Side-chain swaps in a nanobody directed at a phosphotransferase system protein

The target was a phosphotransferase system protein from Eubacteriales, possibly a single domain of it.

Target sequence: MKKEIIKVELKNGLEATPAAMLVQVASTYDSKIYLQSEDGTVKVNAKSIMGMMSMGLLAGENVVVTAEGNDENAAVEGIAQYLSGKDPVK

Starting nanobody, numbered sequentially along the chain: EVQLQESGGGLVQAGGSLRLSCAASGSIFSILIMGWYRQAPGKQREVVAVITSGGETFYVDSVKGRFTISRDNAKNTVYLQMNSLKPEDTAVYYCNVLASRGRRFIEWGKGTLVTVSS

Folding the sequences together gives this model.
Amino acid sequence: MKKEIIKVELKNGLEATPAAMLVQVASTYDSKIYLQSEDGTVKVNAKSIMGMMSMGLLAGENVVVTAEGNDENAAVEGIAQYLSGKDPVK
Amino acid sequence: EVQLQESGGGLVQAGGSLRLSCAASGSIFSILIMGWYRQAPGKQREVVAVITSGGETFYVDSVKGRFTISRDNAKNTVYLQMNSLKPEDTAVYYCNVLASRGRRFIEWGKGTLVTVSS
């Protein structure tokens, strides 16, 4: 299992468009991926469109990313890259 | 790789309807997520609607009740039925998929222009 705390650096946080794109990025990996608010009140499957749309992370907030599987390191890195405001990793 | 071909764009009067289609071609094991995005001049690309392989859908609030996304898995085609069109809907509409051919990948269409005149 790979676990990292990632700061949301998207200018408007995890609004609908970046949330939809992040679901696609997460879904390119085989690992099981979850995002959890730092206070633990919200935990969502990163591959769930409705879950990610409901998460509501603001710019500057931290999110706990966990991935478990054969590509868990690449999965966490790809999610982190996207949340930092850069294009998805190729 | 997969290629996406959008069709159905054009010029329409406000209150009118259009149906966009996007056919995916190539050797594909499965298509996991299909969606429509749009980009108006001078603006960032925004999500319009998404549909998963399980039939779960999402719509941005500005189009709820007016637009319907659907997919035909046998044809690897996604549709966007756009009703009650407004000038604010004017944009280039892009088809997008998450697909698999052993490896999963994201692919974009070239876009189709929708112009809604008042």

Nothing here was measured, and every structure and outcome came from computational prediction.

The first variant, V97P in the nanobody's CDR3, was a far poorer predicted binder than the starting design. V97 had only grazed target Q24, yet with proline there the complex could not be placed with confidence. Proline restricts the backbone and lacks an amide hydrogen, so it may have disturbed the neighbouring binder residues N96 and L98, which both contacted the target. The starting sequence remained the working design.

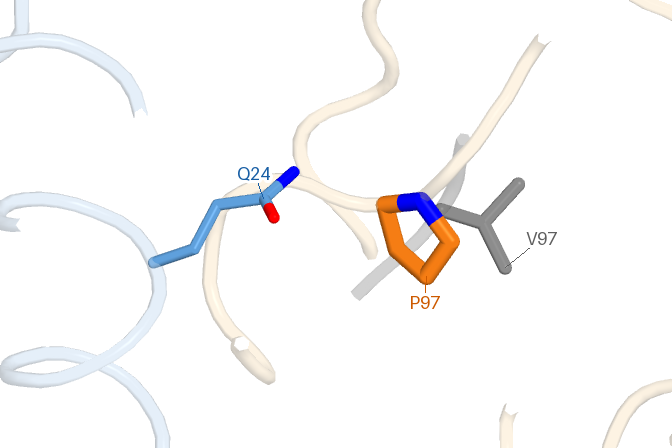
V97P is overlaid on the earlier pose near target Q24, with the old side chain in gray, the new one in orange and target residues in blue. Dashes in these pictures mark polar contacts in a single prediction; the text goes by what most predictions agree on, which may be fewer bonds.

With E56D + R103F, predicted binding was essentially unchanged. In CDR2, E56 had rested against target I49 and M50 and hydrogen-bonded to the M50 backbone, whereas the shorter aspartate made no lasting contact. Position 103, in CDR3, had no consistent contact as either arginine or phenylalanine. Either the glutamate's contacts mattered little at this stage or the two swaps offset each other. Neither was kept.

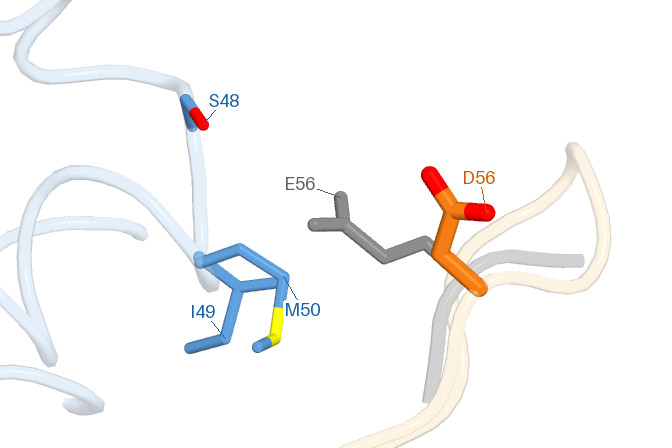
E56D is shown beside target S48, I49 and M50.

The CDR3 swap L98M scored below the working design. Leucine had lain against S27 and T28 on a target helix, and the methionine variant had no reliable pose. Both side chains are hydrophobic, so the loss may reflect shape: methionine is longer, unbranched and more flexible. Leucine stayed.

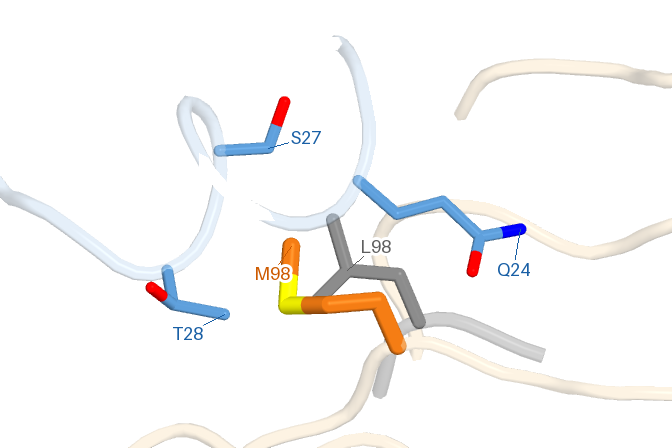
L98M is shown with target Q24, S27 and T28.

R104Y, also in CDR3, gave a better predicted binder. The arginine had hydrogen-bonded to the backbone of target S27 and Y29, leaned on T28 and formed a salt bridge with D30, but it had also sat near the like charge of target K47. Tyrosine retained only the packing on T28, while binder L98 gained contact with target Q24. Relief of charge repulsion and a broad ring against T28 may have outweighed the lost polar bonds, which are often worth little when exposed to water. This variant became the working design.

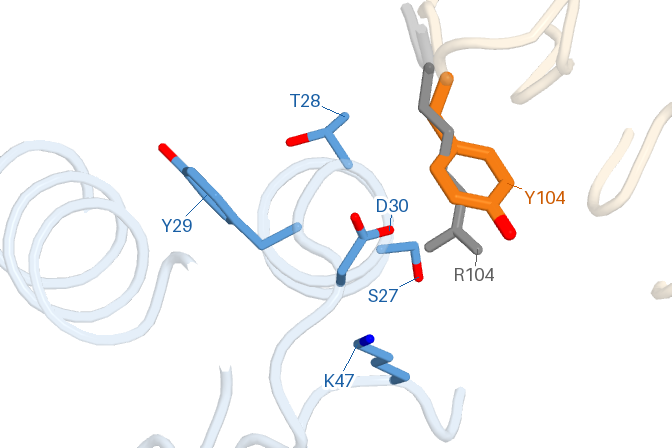
R104Y is shown with target S27, T28, Y29, D30 and K47.

Predicted binding was greatly reduced by N96Q. At the base of CDR3, asparagine had hydrogen-bonded to target Q24. Glutamine did the same, and binder I33 and Y37 also picked up contacts with Q24, so the contacts did not explain the drop. The longer side chain may have fitted poorly here, and asparagine was retained.

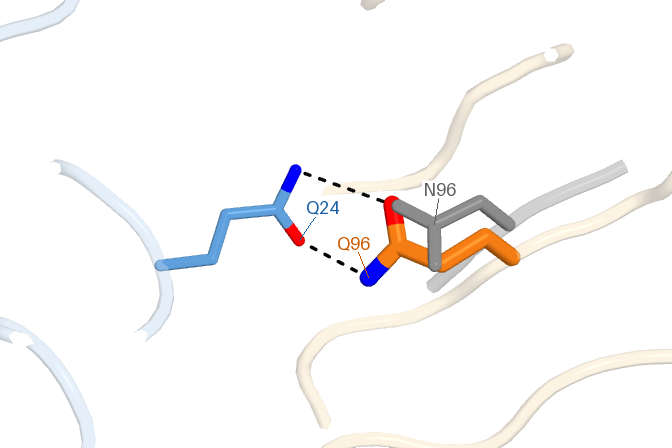
N96Q is shown next to target Q24.

Y104H was a poorer predicted binder than the working design. Where tyrosine had packed against target T28, histidine only brushed S27 and T28, and binder L98 lost its contact with Q24. Removing the arginine's charge was therefore probably not the whole benefit of tyrosine, whose larger ring seemed to cover this patch better. Tyrosine stayed.

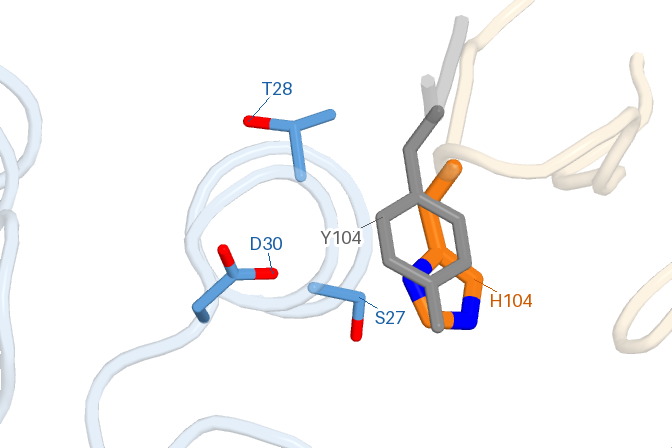
Y104H is shown with target S27, T28 and D30.

The next variant, I106R in CDR3, scored far above the working design. Isoleucine had offered only packing, against target Q24 and T28. Arginine lay along M21, Q24 and V89, hydrogen-bonded to Q24 and formed a salt bridge with D87 in a target loop. Elsewhere, binder I33 gained contact with Q24 and L98 with T28, while V47 lost contact with target A20. Arginine probably suited this site because its long carbon stem can cover nonpolar surface while its charged tip reaches an acid. The swap joined R104Y in the working design.

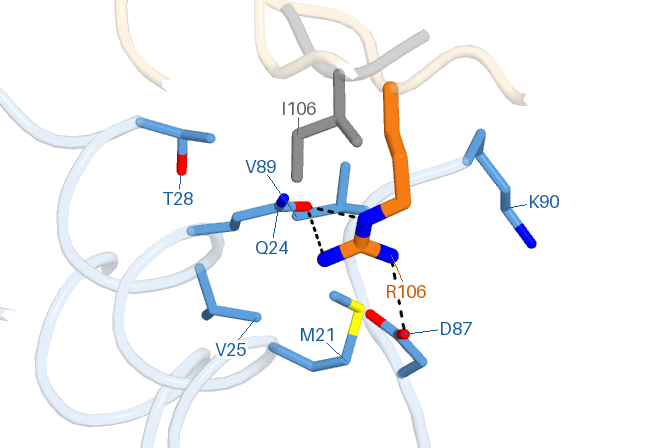
I106R is shown among target M21, Q24, V25, T28, D87, V89 and K90.

E56W + T57I, a pair in CDR2, left predicted binding sharply reduced. In the working design, E56 hydrogen-bonded to target S48 and the backbone of I49 and M50, and packed against the latter two, while T57 only skimmed them. The variant yielded no dependable pose. Tryptophan is bulky and cannot accept hydrogen bonds as a carboxylate does, which made it the likelier culprit, although this variant could not separate the swaps. Both were discarded.

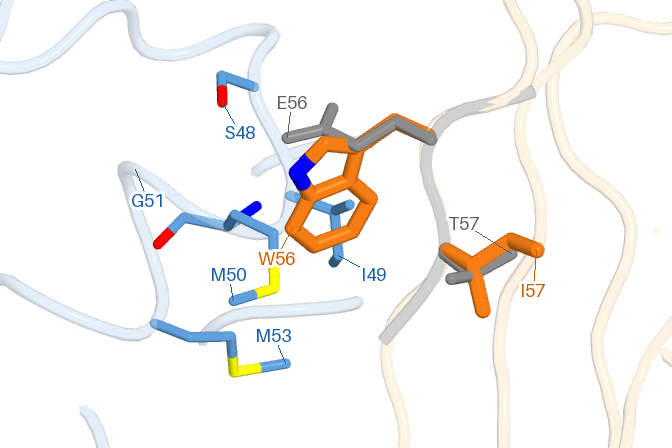
E56W + T57I is overlaid on the earlier pose, with target S48, I49, M50, G51 and M53.

L98S scored far below the working design. Leucine had by now spanned target Q24 and T28, but serine reached only Q24, and binder F58 lost its contact with target M50. A small polar side chain probably left this stretch of helix poorly covered. Taken with the methionine result, this suggested that both nonpolar bulk and shape mattered at 98, and leucine was again kept.

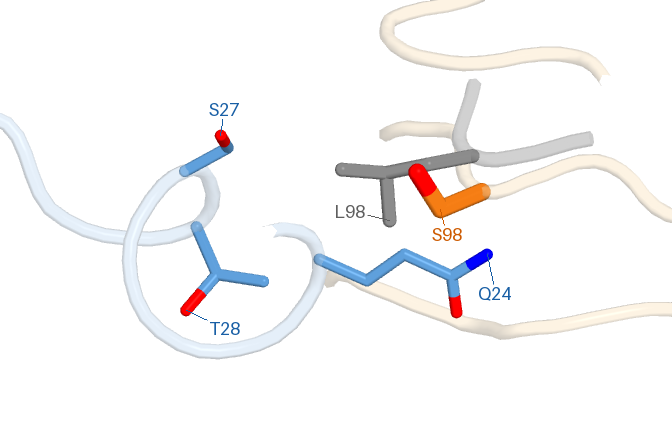
L98S is shown with target Q24, S27 and T28.

Predicted binding improved with T57I + R103G. Isoleucine at 57 made only glancing contact with target M50, and position 103 had no stable contact before or after. The one gain was that binder E56 now packed against target S48. The benefit may have been indirect, through the shape of CDR2 or the freedom glycine gives CDR3, but the contacts did little to explain it and neither swap could be credited alone. Both entered the working design.

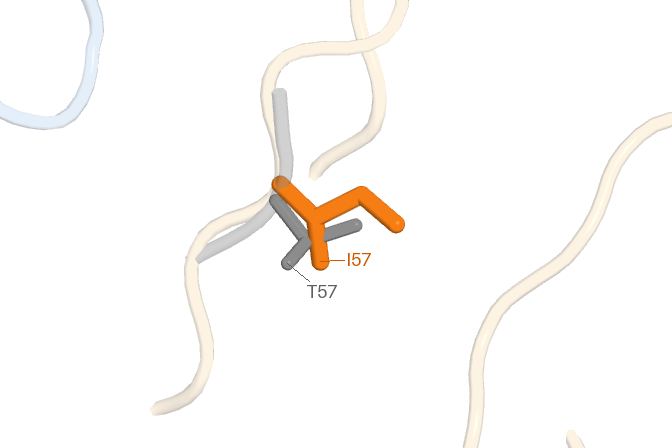
T57I is shown with no target residue near enough to be drawn.

R106N made a poorer predicted binder. Asparagine preserved the hydrogen bond to target Q24 but gave up the packing on M21 and V89 and the salt bridge with D87. A new contact between binder T52 and target I49 did not make up the difference. The bond to Q24 thus seemed to be only part of what arginine supplied, and arginine stayed.

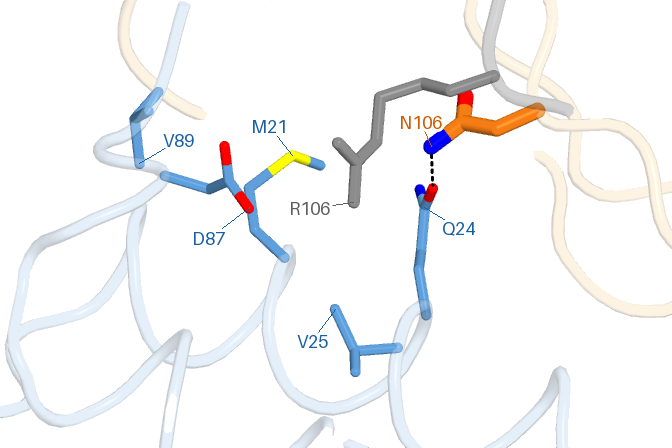
R106N is shown with target M21, Q24, V25, D87 and V89.

At the same position, R106D scored far below the working design. No trustworthy pose emerged to replace the arginine's contacts with target M21, Q24, D87 and V89. Aspartate is about the size of asparagine, so its larger penalty pointed to charge, plausibly repulsion from D87. It was not adopted.

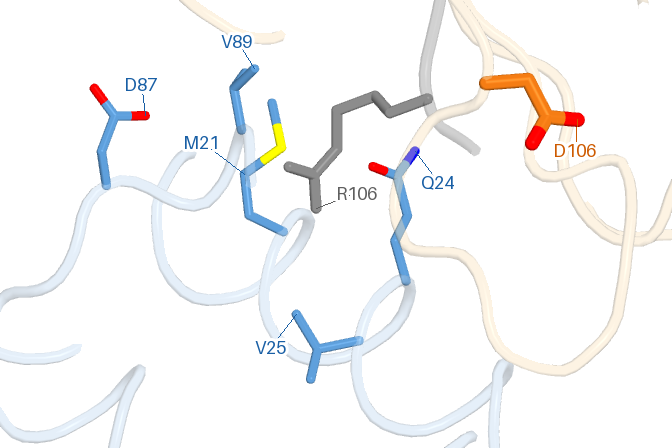
R106D is shown with target M21, Q24, V25, D87 and V89.

F58W + L98P was a much poorer predicted binder. In CDR2, F58 had packed against target I49, M50 and M53; tryptophan kept these and added A16, while proline at 98 still touched Q24 and T28. However, the pose shifted. Binder I33 and Y37 gained hydrogen bonds to target Q24 and I33 reached S27, but N96 lost its bond to Q24, Y104 left T28 and R106 left M21. Either the larger ring or the constrained backbone could have displaced the nanobody, and neither swap was kept.

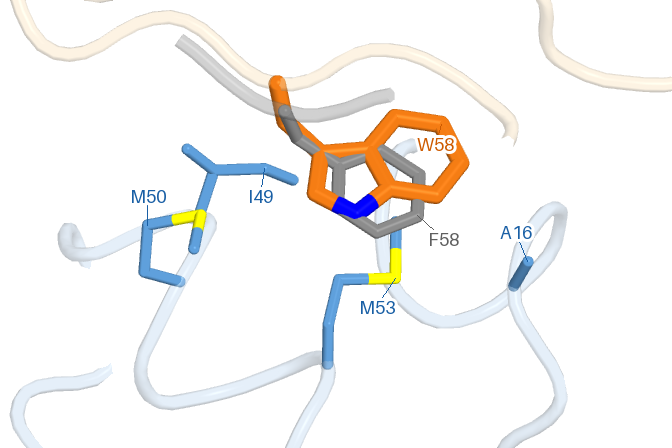
F58W is shown with target A16, I49, M50 and M53.

Predicted binding was also heavily reduced with F58G + L98I, which could not be placed confidently on the target. Glycine removed the ring that had covered target I49, M50 and M53, and isoleucine moved the branch point of the side chain that had covered Q24 and T28. Losing the ring was the more drastic change, but the blame could not be divided. The working design stood.

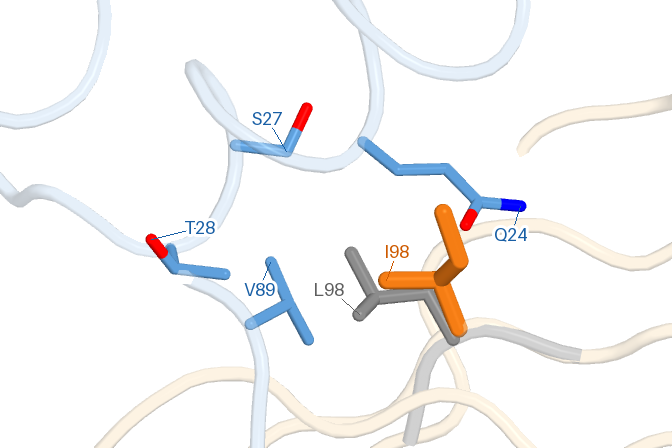
L98I is overlaid on the earlier pose, with target Q24, S27, T28 and V89.

On its own, F58L scored below the working design. Leucine still packed against target I49 and M53 but missed M50, and binder I33 and R106 lost contact with target V23 and M21, respectively. Methionine sulfur often packs well against aromatic faces, and the flat phenyl ring seemed to fill this hydrophobic patch better than leucine. Phenylalanine stayed.

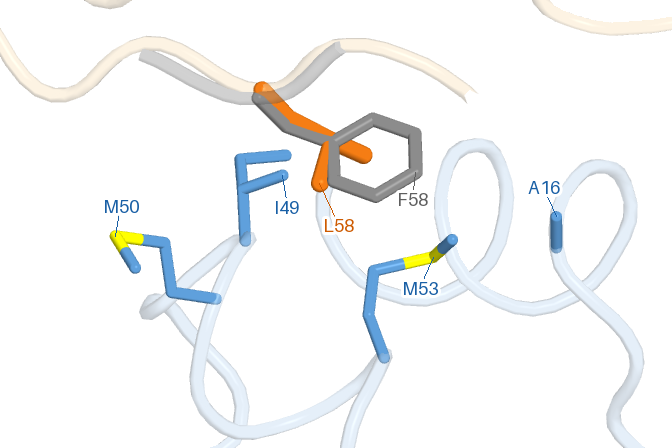
F58L is shown with target A16, I49, M50 and M53.

E56R gave a far poorer predicted binder. Glutamate had packed and hydrogen-bonded along target S48, I49 and M50, whereas the arginine variant had no credible pose. Backbone amides at the start of a helix tend to welcome a negative group, and arginine would bring a large positive one, with target K47 nearby. This reading fitted both the tolerated aspartate variant and the loss with tryptophan, though each of those carried a second swap. Glutamate was retained.

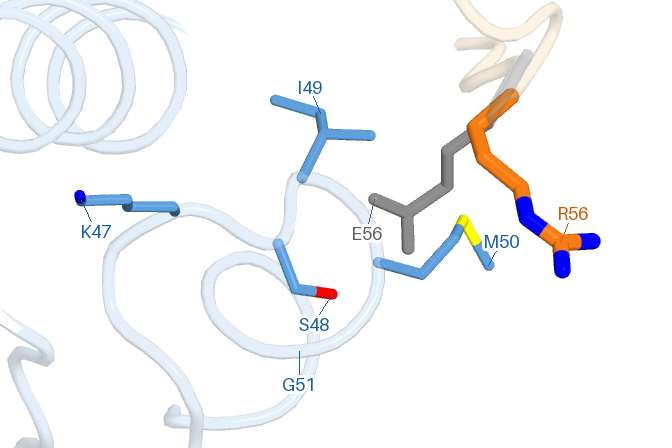
E56R is overlaid on the earlier pose, with target K47, S48, I49, M50 and G51.

The best design overall carried T57I + R103G + R104Y + I106R. It was a far better predicted binder than the starting nanobody, with a confidently modelled interface.

Final sequence: EVQLQESGGGLVQAGGSLRLSCAASGSIFSILIMGWYRQAPGKQREVVAVITSGGEIFYVDSVKGRFTISRDNAKNTVYLQMNSLKPEDTAVYYCNVLASRGGYFREWGKGTLVTVSS

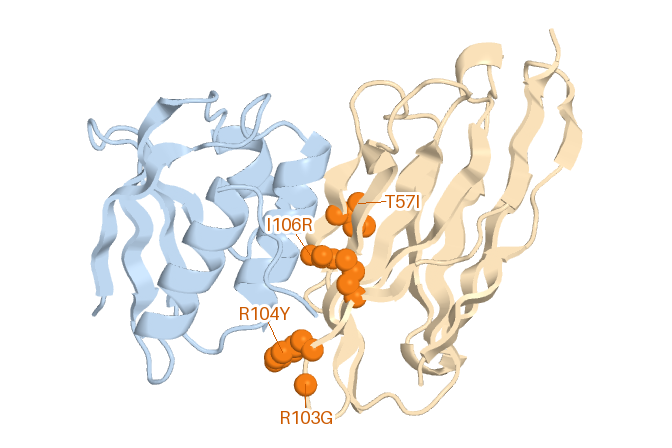
The whole final complex is shown with the target in pale blue, the binder in pale orange and the changed side chains as orange spheres.

The predictions favored a binder that covered two patches of this target. On the helix bearing target Q24 and T28, they favored a short amide at binder position 96, leucine at 98, a large neutral ring at 104, and arginine at 106 to span target M21 and V89 and pair with D87. On the patch from target S48 to M53, they favored an acidic side chain at binder 56 and phenylalanine at 58. Binder I33, Y37, V47, V50 and W108 supplied further packing but were never varied, and I57 and G103 were favored only as a pair.

The predictions disfavored proline at binder 97, a longer amide at 96, methionine or serine at 98, a smaller ring at 104, and a short or, above all, acidic residue at 106. They also argued against losing the ring at 58 and against a large positive side chain at 56. Extra contacts alone were no assurance of better predicted binding; the fit of each side chain's shape and charge to its site appeared to matter more.